The starting design is a 120-residue nanobody that lays its CDR2 and CDR3 loops across a mostly helical surface of the IS66 transposase from Eubacteriales. All structures and outcomes here are computed predictions of the interface, and none was measured at the bench.

Target sequence: MDEKFTSFLNDIPVSLHGFVLELDESLIKKGCKREIKTAKSGFVTSYLSAKTGKTLLNYVFRKTGVKMRIYAANVASYDVLLNEFPDKMKKEIVKAGECKKLTGGNCSPTCPAGYTFTMDGVEYKKCRSTAFFHDLNEESSHYIWKLIEAEVLA

Starting nanobody: ELQLVESGGGLVQAGGSLTVSCAASGDTFYFYGMGWSRQAPGKERELVAEILVLGRKFYADTVKGRFTISRDNAKNTLYLQMNSLKPEDTAMYYCAAFRFNPGRGLEYHWGQGTQVTVSG

The predicted pose of the binder on its target:
Amino acid sequence: MDEKFTSFLNDIPVSLHGFVLELDESLIKKGCKREIKTAKSGFVTSYLSAKTGKTLLNYVFRKTGVKMRIYAANVASYDVLLNEFPDKMKKEIVKAGECKKLTGGNCSPTCPAGYTFTMDGVEYKKCRSTAFFHDLNEESSHYIWKLIEAEVLA
Amino acid sequence: ELQLVESGGGLVQAGGSLTVSCAASGDTFYFYGMGWSRQAPGKERELVAEILVLGRKFYADTVKGRFTISRDNAKNTLYLQMNSLKPEDTAMYYCAAFRFNPGRGLEYHWGQGTQVTVSG
Repeated sequence: MDEKFTSFLNDIPVSLHGFVLELDESLIKKGCKREIKTAKSGFVTSYLSAKTGKTLLNYVFRKTGVKMRIYAANVASYDVLLNEFPDKMKKEIVKAGECKKLTGGNCSPTCPAGYTFTMDGVEYKKCRSTAFFHDLNEESSHYIWKLIEAEVLA
Repeated sequence: ELQLVESGGGLVQAGGSLTVSCAASGDTFYFYGMGWSRQAPGKERELVAEILVLGRKFYADTVKGRFTISRDNAKNTLYLQMNSLKPEDTAMYYCAAFRFNPGRGLEYHWGQGTQVTVSG
């Protein structure tokens, strides 16, 4: 285990170390590349897709704790999974910013369009970088893993 | 289509142990995440444990430390080892398999159930 990863892991609550280590092992086994960068708020640990070379997910530190961002490119097909999410995670999705490219507005010229998906019978058009940006805890880890797994196995 | 058959249920005294099994056939077992749910009379079905395709296990708070989910992909069999059983664990136990299918979403398959009764 390299020194950067150990330092990142030390900033993660001990109760979540099992999740982080298991996910790392699983993604590396699937050929994903891990990148660890230092940002103002702490480490940013990212995993790049084996298929596309683009970021699949990252861990980000905030004042409220560690969060995970998942780039769920296939989310239009995940309505059943999204309906299973705990209310807290659903609120995080609902609060996410609207994708301006999908709703006729303007966004960064280099930003890919966000996501169109259905949750609880309601259609959403959400920003790529904030749509699936969830607090990581014991409960959310179950659903975050299922979301990541859907992307990895797609 | 994947078919699931549970077995191993029965009567056991409180504090005892029991293993229930789920045999899968009709499709490629290792493509599926697997789980156990249970339903007591007059109650809603509740998730007990899951083992996901990439190997991560999840347990309901009511069974953590007492139950262990496992799978044997060579035998196409899912297991639930239940230790330190309580009368409250009495329920019909259902095997479930789920698979993400791009373009179709999440598919679920259920077995018929096996009864576990804990007398105390």

Numbering runs sequentially along each chain, not by an antibody scheme. In CDR2, L52, L54 and R56 gather around target W145, while the backbones of V53 and L54 hydrogen-bond to target E149. Binder E50 and R56 form salt bridges with target K146 and E22, respectively, and binder F58 rests on target H142.

In CDR3, F98 lies against target K146, F100 against Y78 and A150, P102 against A154 and L106 against V80, while binder Y108 hydrogen-bonds to target E84. In the framework, K64 pairs with target E138, which also sits near the like-charged binder D61. This design is the first reference, and each mutant is built from and compared with the current reference.

## G103D

G103D ranks far worse than the reference. Binder G103 only grazes target S77, and the mutant cannot be placed reliably, so the contacts do not explain the drop.

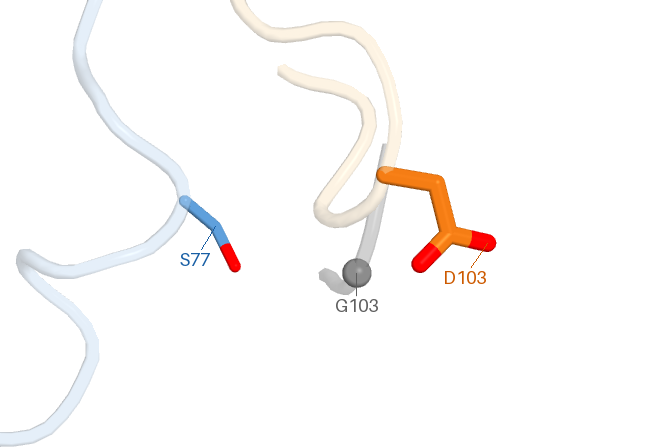
G103D overlaid on the reference pose near target S77, with the old side chain gray, the new orange and target residues blue. Here and below, any dashes link polar atoms that lie close in one sampled model; the description keeps to bonds found in a majority of the models.

## E50T + L52Q + G105Y

E50T + L52Q + G105Y is predicted to be very damaging, leaving no dependable pose. Threonine cannot keep the salt bridge to target K146, glutamine puts a polar group where leucine met W145, and tyrosine adds bulk near S77. Any of these could be responsible.

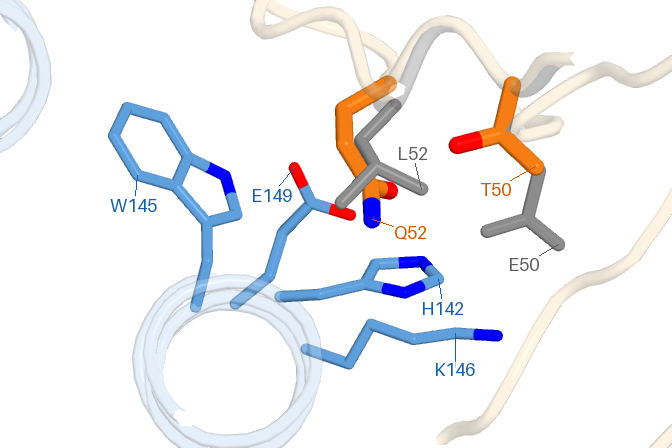
L52Q and E50T overlaid on the reference pose, with target H142, W145, K146 and E149.

## R56I + G103S

With R56I + G103S, the design ranks much worse. Isoleucine gives up the charge that paired with target E22, and serine restricts a flexible glycine near S77. The mutant's placement is uncertain, and the two effects cannot be separated.

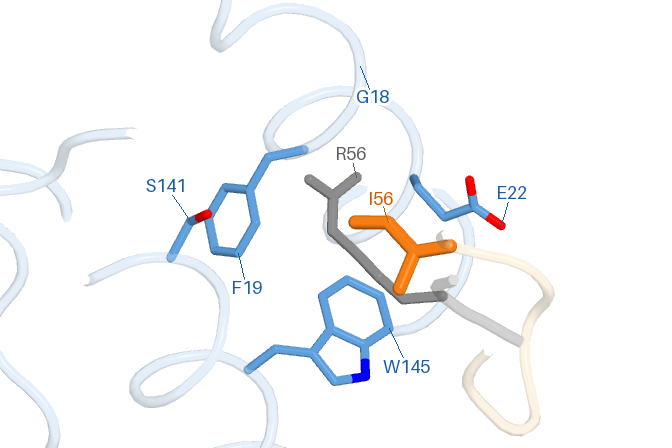
R56I beside target F19, E22 and W145.

## V53I

V53I is predicted to be advantageous and becomes the reference. Like valine, isoleucine touches target E149 and L153 and keeps the backbone hydrogen bond to E149. Nearby, binder L52 gains contact with target H142, while binder L54 loses its backbone bond to target S26. The larger side chain may reseat the loop a little.

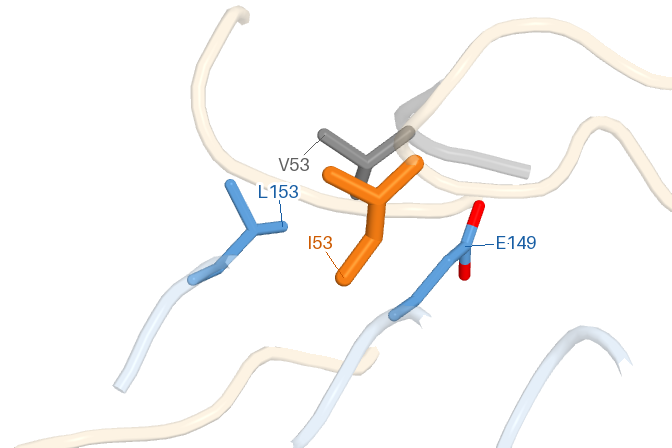
V53I beside target E149 and L153.

## F98Y + Y108R

The pair F98Y + Y108R ranks far worse. In this reference, binder F98 lies against target K146 and binder Y108 against target V80. Adding a hydroxyl to one and a charge to the other may spoil nonpolar packing, though there is no trustworthy pose to confirm it.

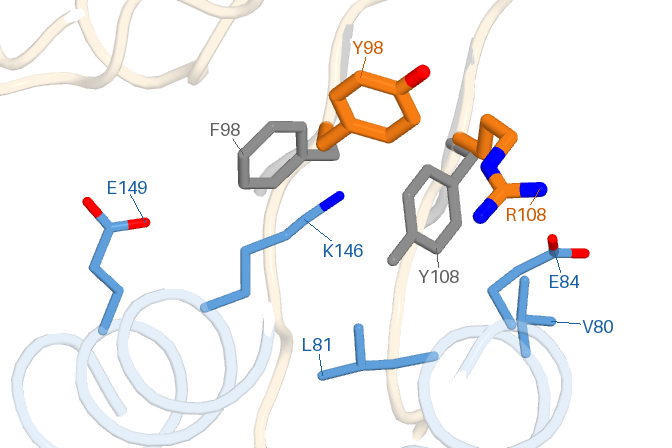
Y108R and F98Y on the reference pose, with target V80, E84 and K146.

## L52Y + R56G + F58L

L52Y + R56G + F58L is predicted to be severely damaging. The original residues together cover target H142 and W145, and the arginine also pairs with E22. Enlarging one, removing another's side chain and shrinking the third probably disrupts that fit, and no clear placement emerges.

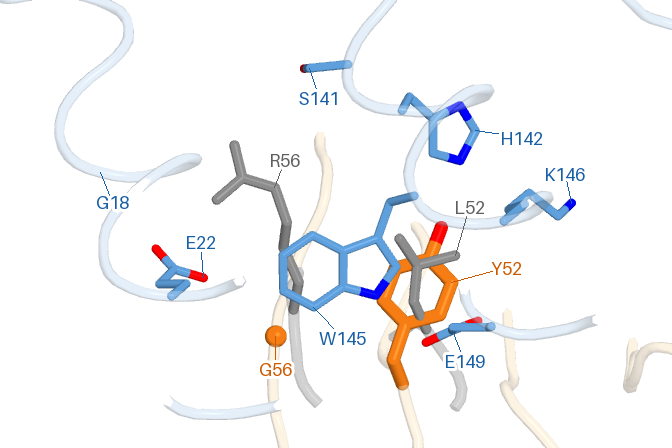
L52Y and R56G on the reference pose, with target E22, H142, W145 and K146.

## R56H + Y108F

Combining R56H + Y108F gives a much worse ranking and an unsettled pose. Histidine is shorter than arginine and mostly neutral, so it is probably a poor partner for target E22. Phenylalanine lacks the hydroxyl that could bond to target E84. Neither change is tested alone.

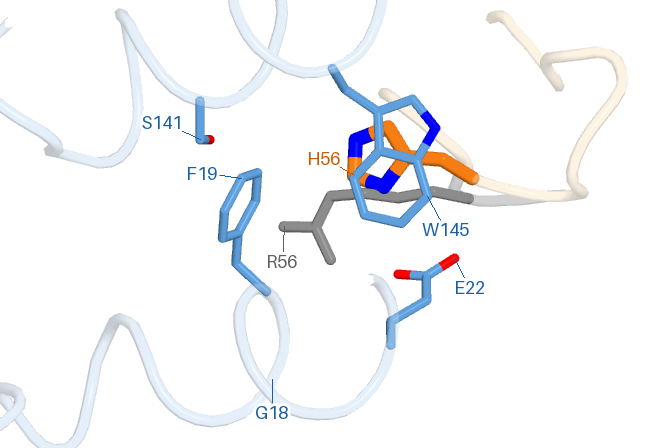
R56H near target F19, E22 and W145.

## R56P + F58I

R56P + F58I ranks far below the reference. Proline removes the salt bridge to target E22, and isoleucine replaces the flat ring lying on target H142. Without a credible pose, this mutant cannot say which loss matters.

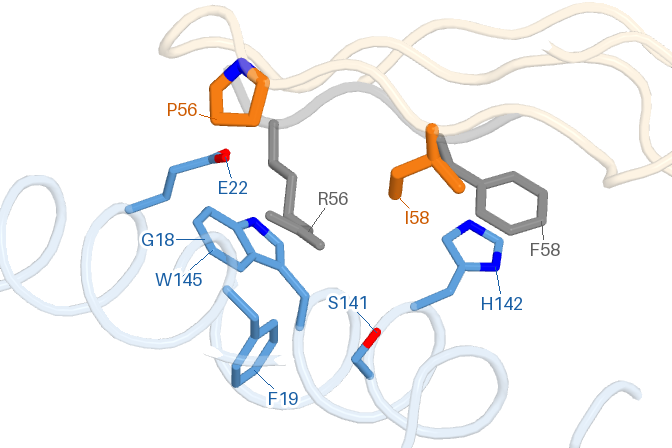
R56P and F58I overlaid on the reference pose, with target E22, H142 and W145.

## F98E + Y108H

For F98E + Y108H, the predicted effect is strongly damaging. Glutamate might seem a natural partner for target K146, but it sacrifices a ring that can pack along lysine's hydrocarbon stem. Histidine also offers target V80 a smaller, more polar surface. Both explanations are tentative, as the mutant has no secure placement.

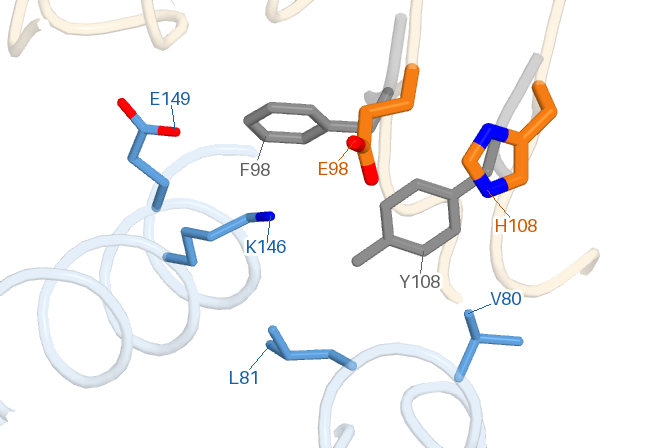
F98E and Y108H with target V80, L81, K146 and E149.

## I53K + F100H

The mutant I53K + F100H ranks much worse and finds no convincing pose. The old side chains made nonpolar contact with target L153 and A150, respectively. Charged or polar replacements may give up surrounding water there for little return.

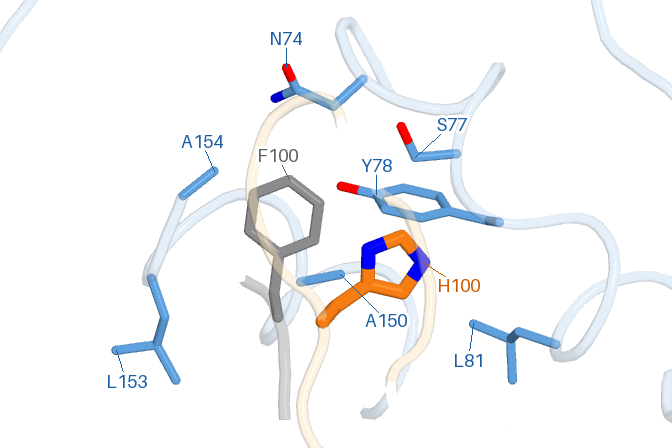
F100H on the reference pose, with target Y78, L81 and A150.

## L52F + R56P + F100Y

L52F + R56P + F100Y is predicted to be highly damaging. It puts a larger ring where leucine fitted among target H142, W145 and K146, drops the pairing with E22 and adds a hydroxyl near A150. Crowding is plausible, but the pose is too uncertain to assign a cause.

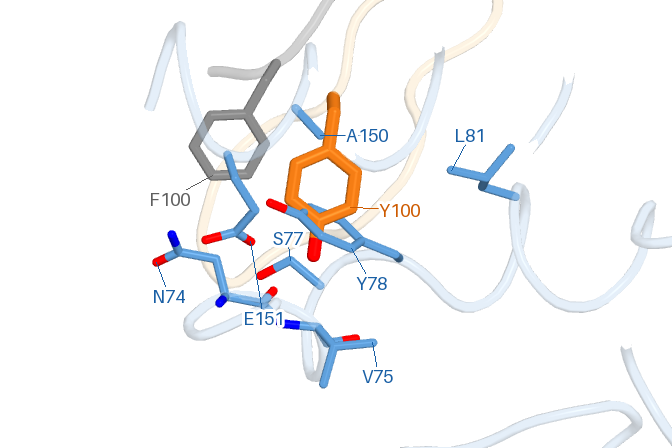
F100Y on the reference pose, with target N74, Y78, L81 and A150.

## I53K

On its own, I53K ranks far worse, with no reliable placement. Lysine therefore does harm even without F100H. Although target E149 is nearby, this position seems to need a branched, nonpolar side chain against target L153 more than an opposite charge.

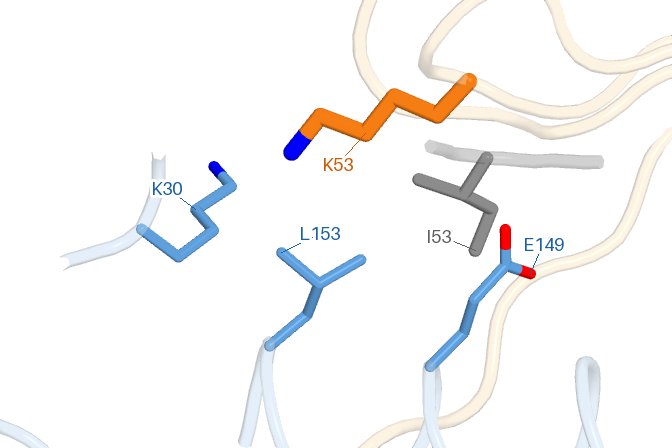
I53K overlaid on the reference pose, with target K30, E149 and L153.

## R56V

The single mutation R56V is predicted to be very damaging. Arginine stretched along target F19 and W145 and paired with E22. Valine has neither the reach nor the charge and apparently offers nothing in exchange, leaving the pose unresolved.

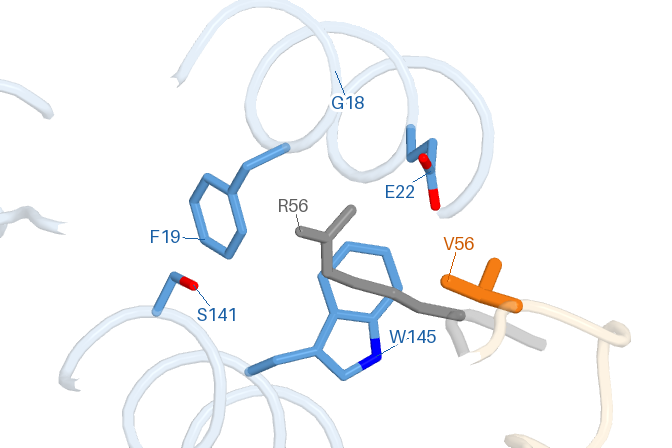
R56V on the reference pose, with target F19, E22 and W145.

## R56K + F98L + F100R

R56K + F98L + F100R ranks much worse. Lysine keeps target E22 and W145 but loses F19, and leucine hardly reaches target K146. The new arginine hydrogen-bonds to the backbone of target A150 and touches A154. Binder L52, I53 and L54 also lose packing on target H142, E149 and S26, respectively, suggesting that the polar contacts cannot make up for a looser fit.

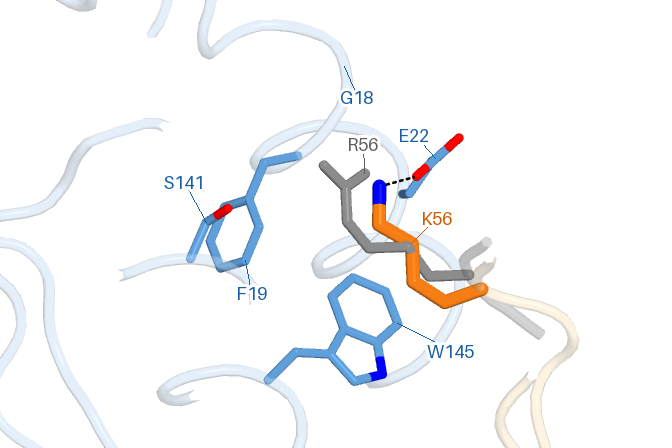
R56K beside target F19, E22 and W145.

## F58S

F58S alone is predicted to be severely damaging, and no firm pose remains. Serine is too small to replace the ring on target H142, which suggests that this packing is an important anchor.

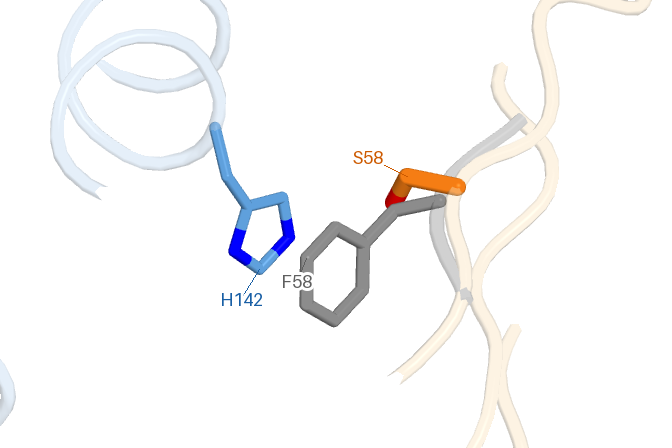
F58S overlaid on the reference pose, with target H142.

## R56P + G103R

R56P + G103R ranks far better and becomes the reference. Proline gives up target E22 and F19 but stays against W145, while the new arginine only brushes target S77. Binder E50, L52 and F58 gain packing on target H142, E149 and S141, respectively, while binder I53 loses it on target E149 and L54 on S26.

Proline may stiffen CDR2 in a useful shape, and arginine may change how CDR3 sits. Neither earns the credit alone: R56P fares badly with other partners, and G103R is never isolated.

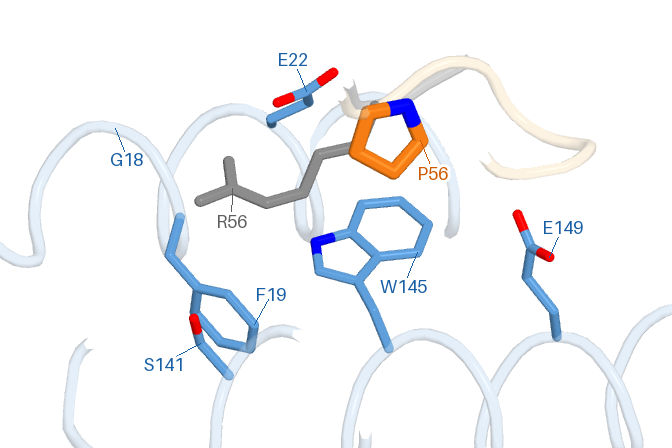
R56P near target F19, E22, W145 and E149.

## I53P + P56G + F98Y

I53P + P56G + F98Y is predicted to be strongly damaging, with no well-defined pose. Proline at binder position 53 lacks a backbone NH and could break the hydrogen bond to target E149. Glycine removes the ring touching target W145, and tyrosine adds a hydroxyl near K146. Their separate effects are unknown.

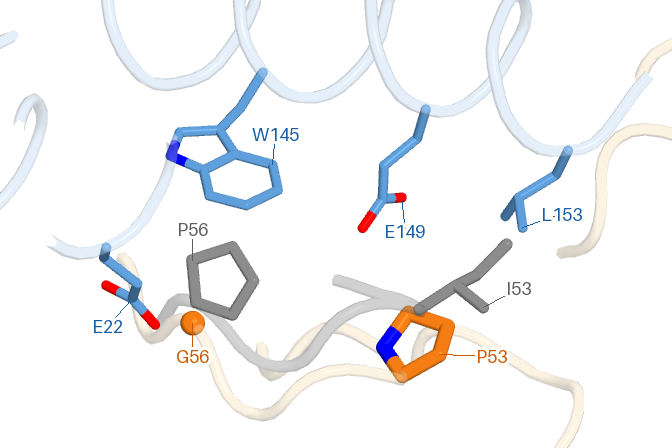
I53P and P56G on the reference pose, with target E22, W145, E149 and L153.

## Y30S + I53V + L106V

Y30S + I53V + L106V ranks better and is carried forward. Binder position 30 makes no lasting target contact before or after, and V53 keeps isoleucine's contacts with target E149 and L153. Binder V106 stays on target V80 and trades L81 for Y78.

Binder F100 leaves target E149 and gains Y78 and L81, while binder P102 reaches target N74. Binder L52 loses target H142, and binder D61 no longer sits near the like charge of target E138. Better CDR3 packing may explain the gain, but no single mutation can be credited.

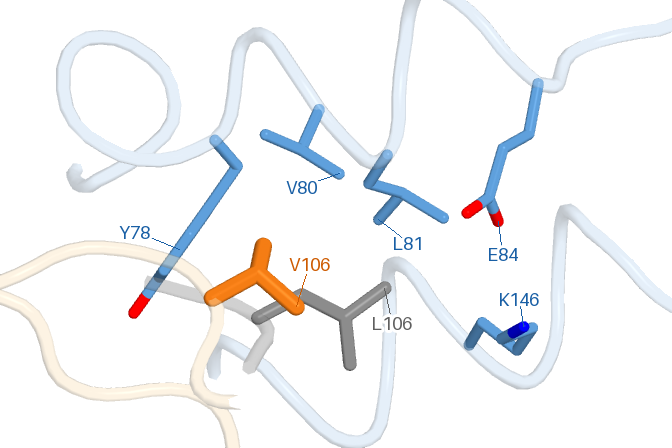
L106V beside target Y78, V80 and L81.

## What the target wants

The best design overall is the start plus Y30S + R56P + G103R + L106V, with position 53 back to valine. It ranks far better than the start, and its interface is predicted with confidence.

Final nanobody: ELQLVESGGGLVQAGGSLTVSCAASGDTFSFYGMGWSRQAPGKERELVAEILVLGPKFYADTVKGRFTISRDNAKNTLYLQMNSLKPEDTAMYYCAAFRFNPRRGVEYHWGQGTQVTVSG

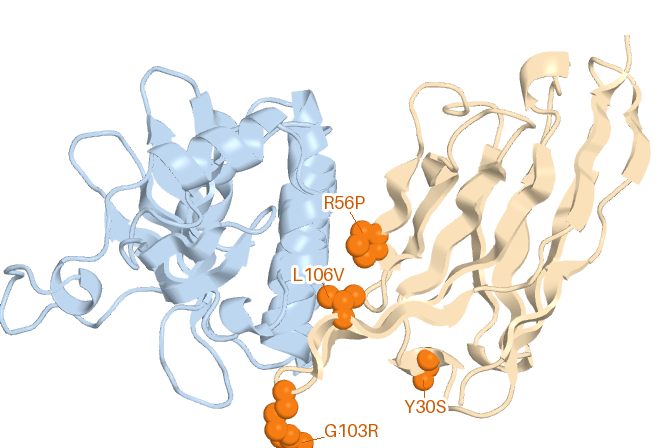
The final complex, with the target pale blue, the binder pale orange and side chains that differ from the start as orange spheres.

The predictions favor a CDR2 fitted closely to the target helix running from S141 to L153. Binder E50 supplies an acid for target H142 and K146, and binder L52, L54 and P56 surround target W145 with nonpolar surface. Position 58 favors an aromatic ring on target H142, and position 53 valine or isoleucine on target L153. The backbone at binder 53 and 54 should stay free to bond to target E149.

In CDR3, they favor phenylalanine at 98 and 100, against target K146 and the Y78, L81 and A150 patch. Proline at 102 meets target N74 and A154, an aliphatic residue at 106 covers V80, and tyrosine at 108 reaches both V80 and E84. Framework K64 keeps its pairing with target E138.

The clearest changes to avoid are those predicted to be damaging alone: I53K, R56V, F58S and G103D. Replacing the CDR3 aromatics also looks unfavorable, though that evidence comes only from combinations. The salt bridge to target E22 is dispensable, but among these mutants the predictions favor giving it up only when proline at 56 comes with arginine at 103.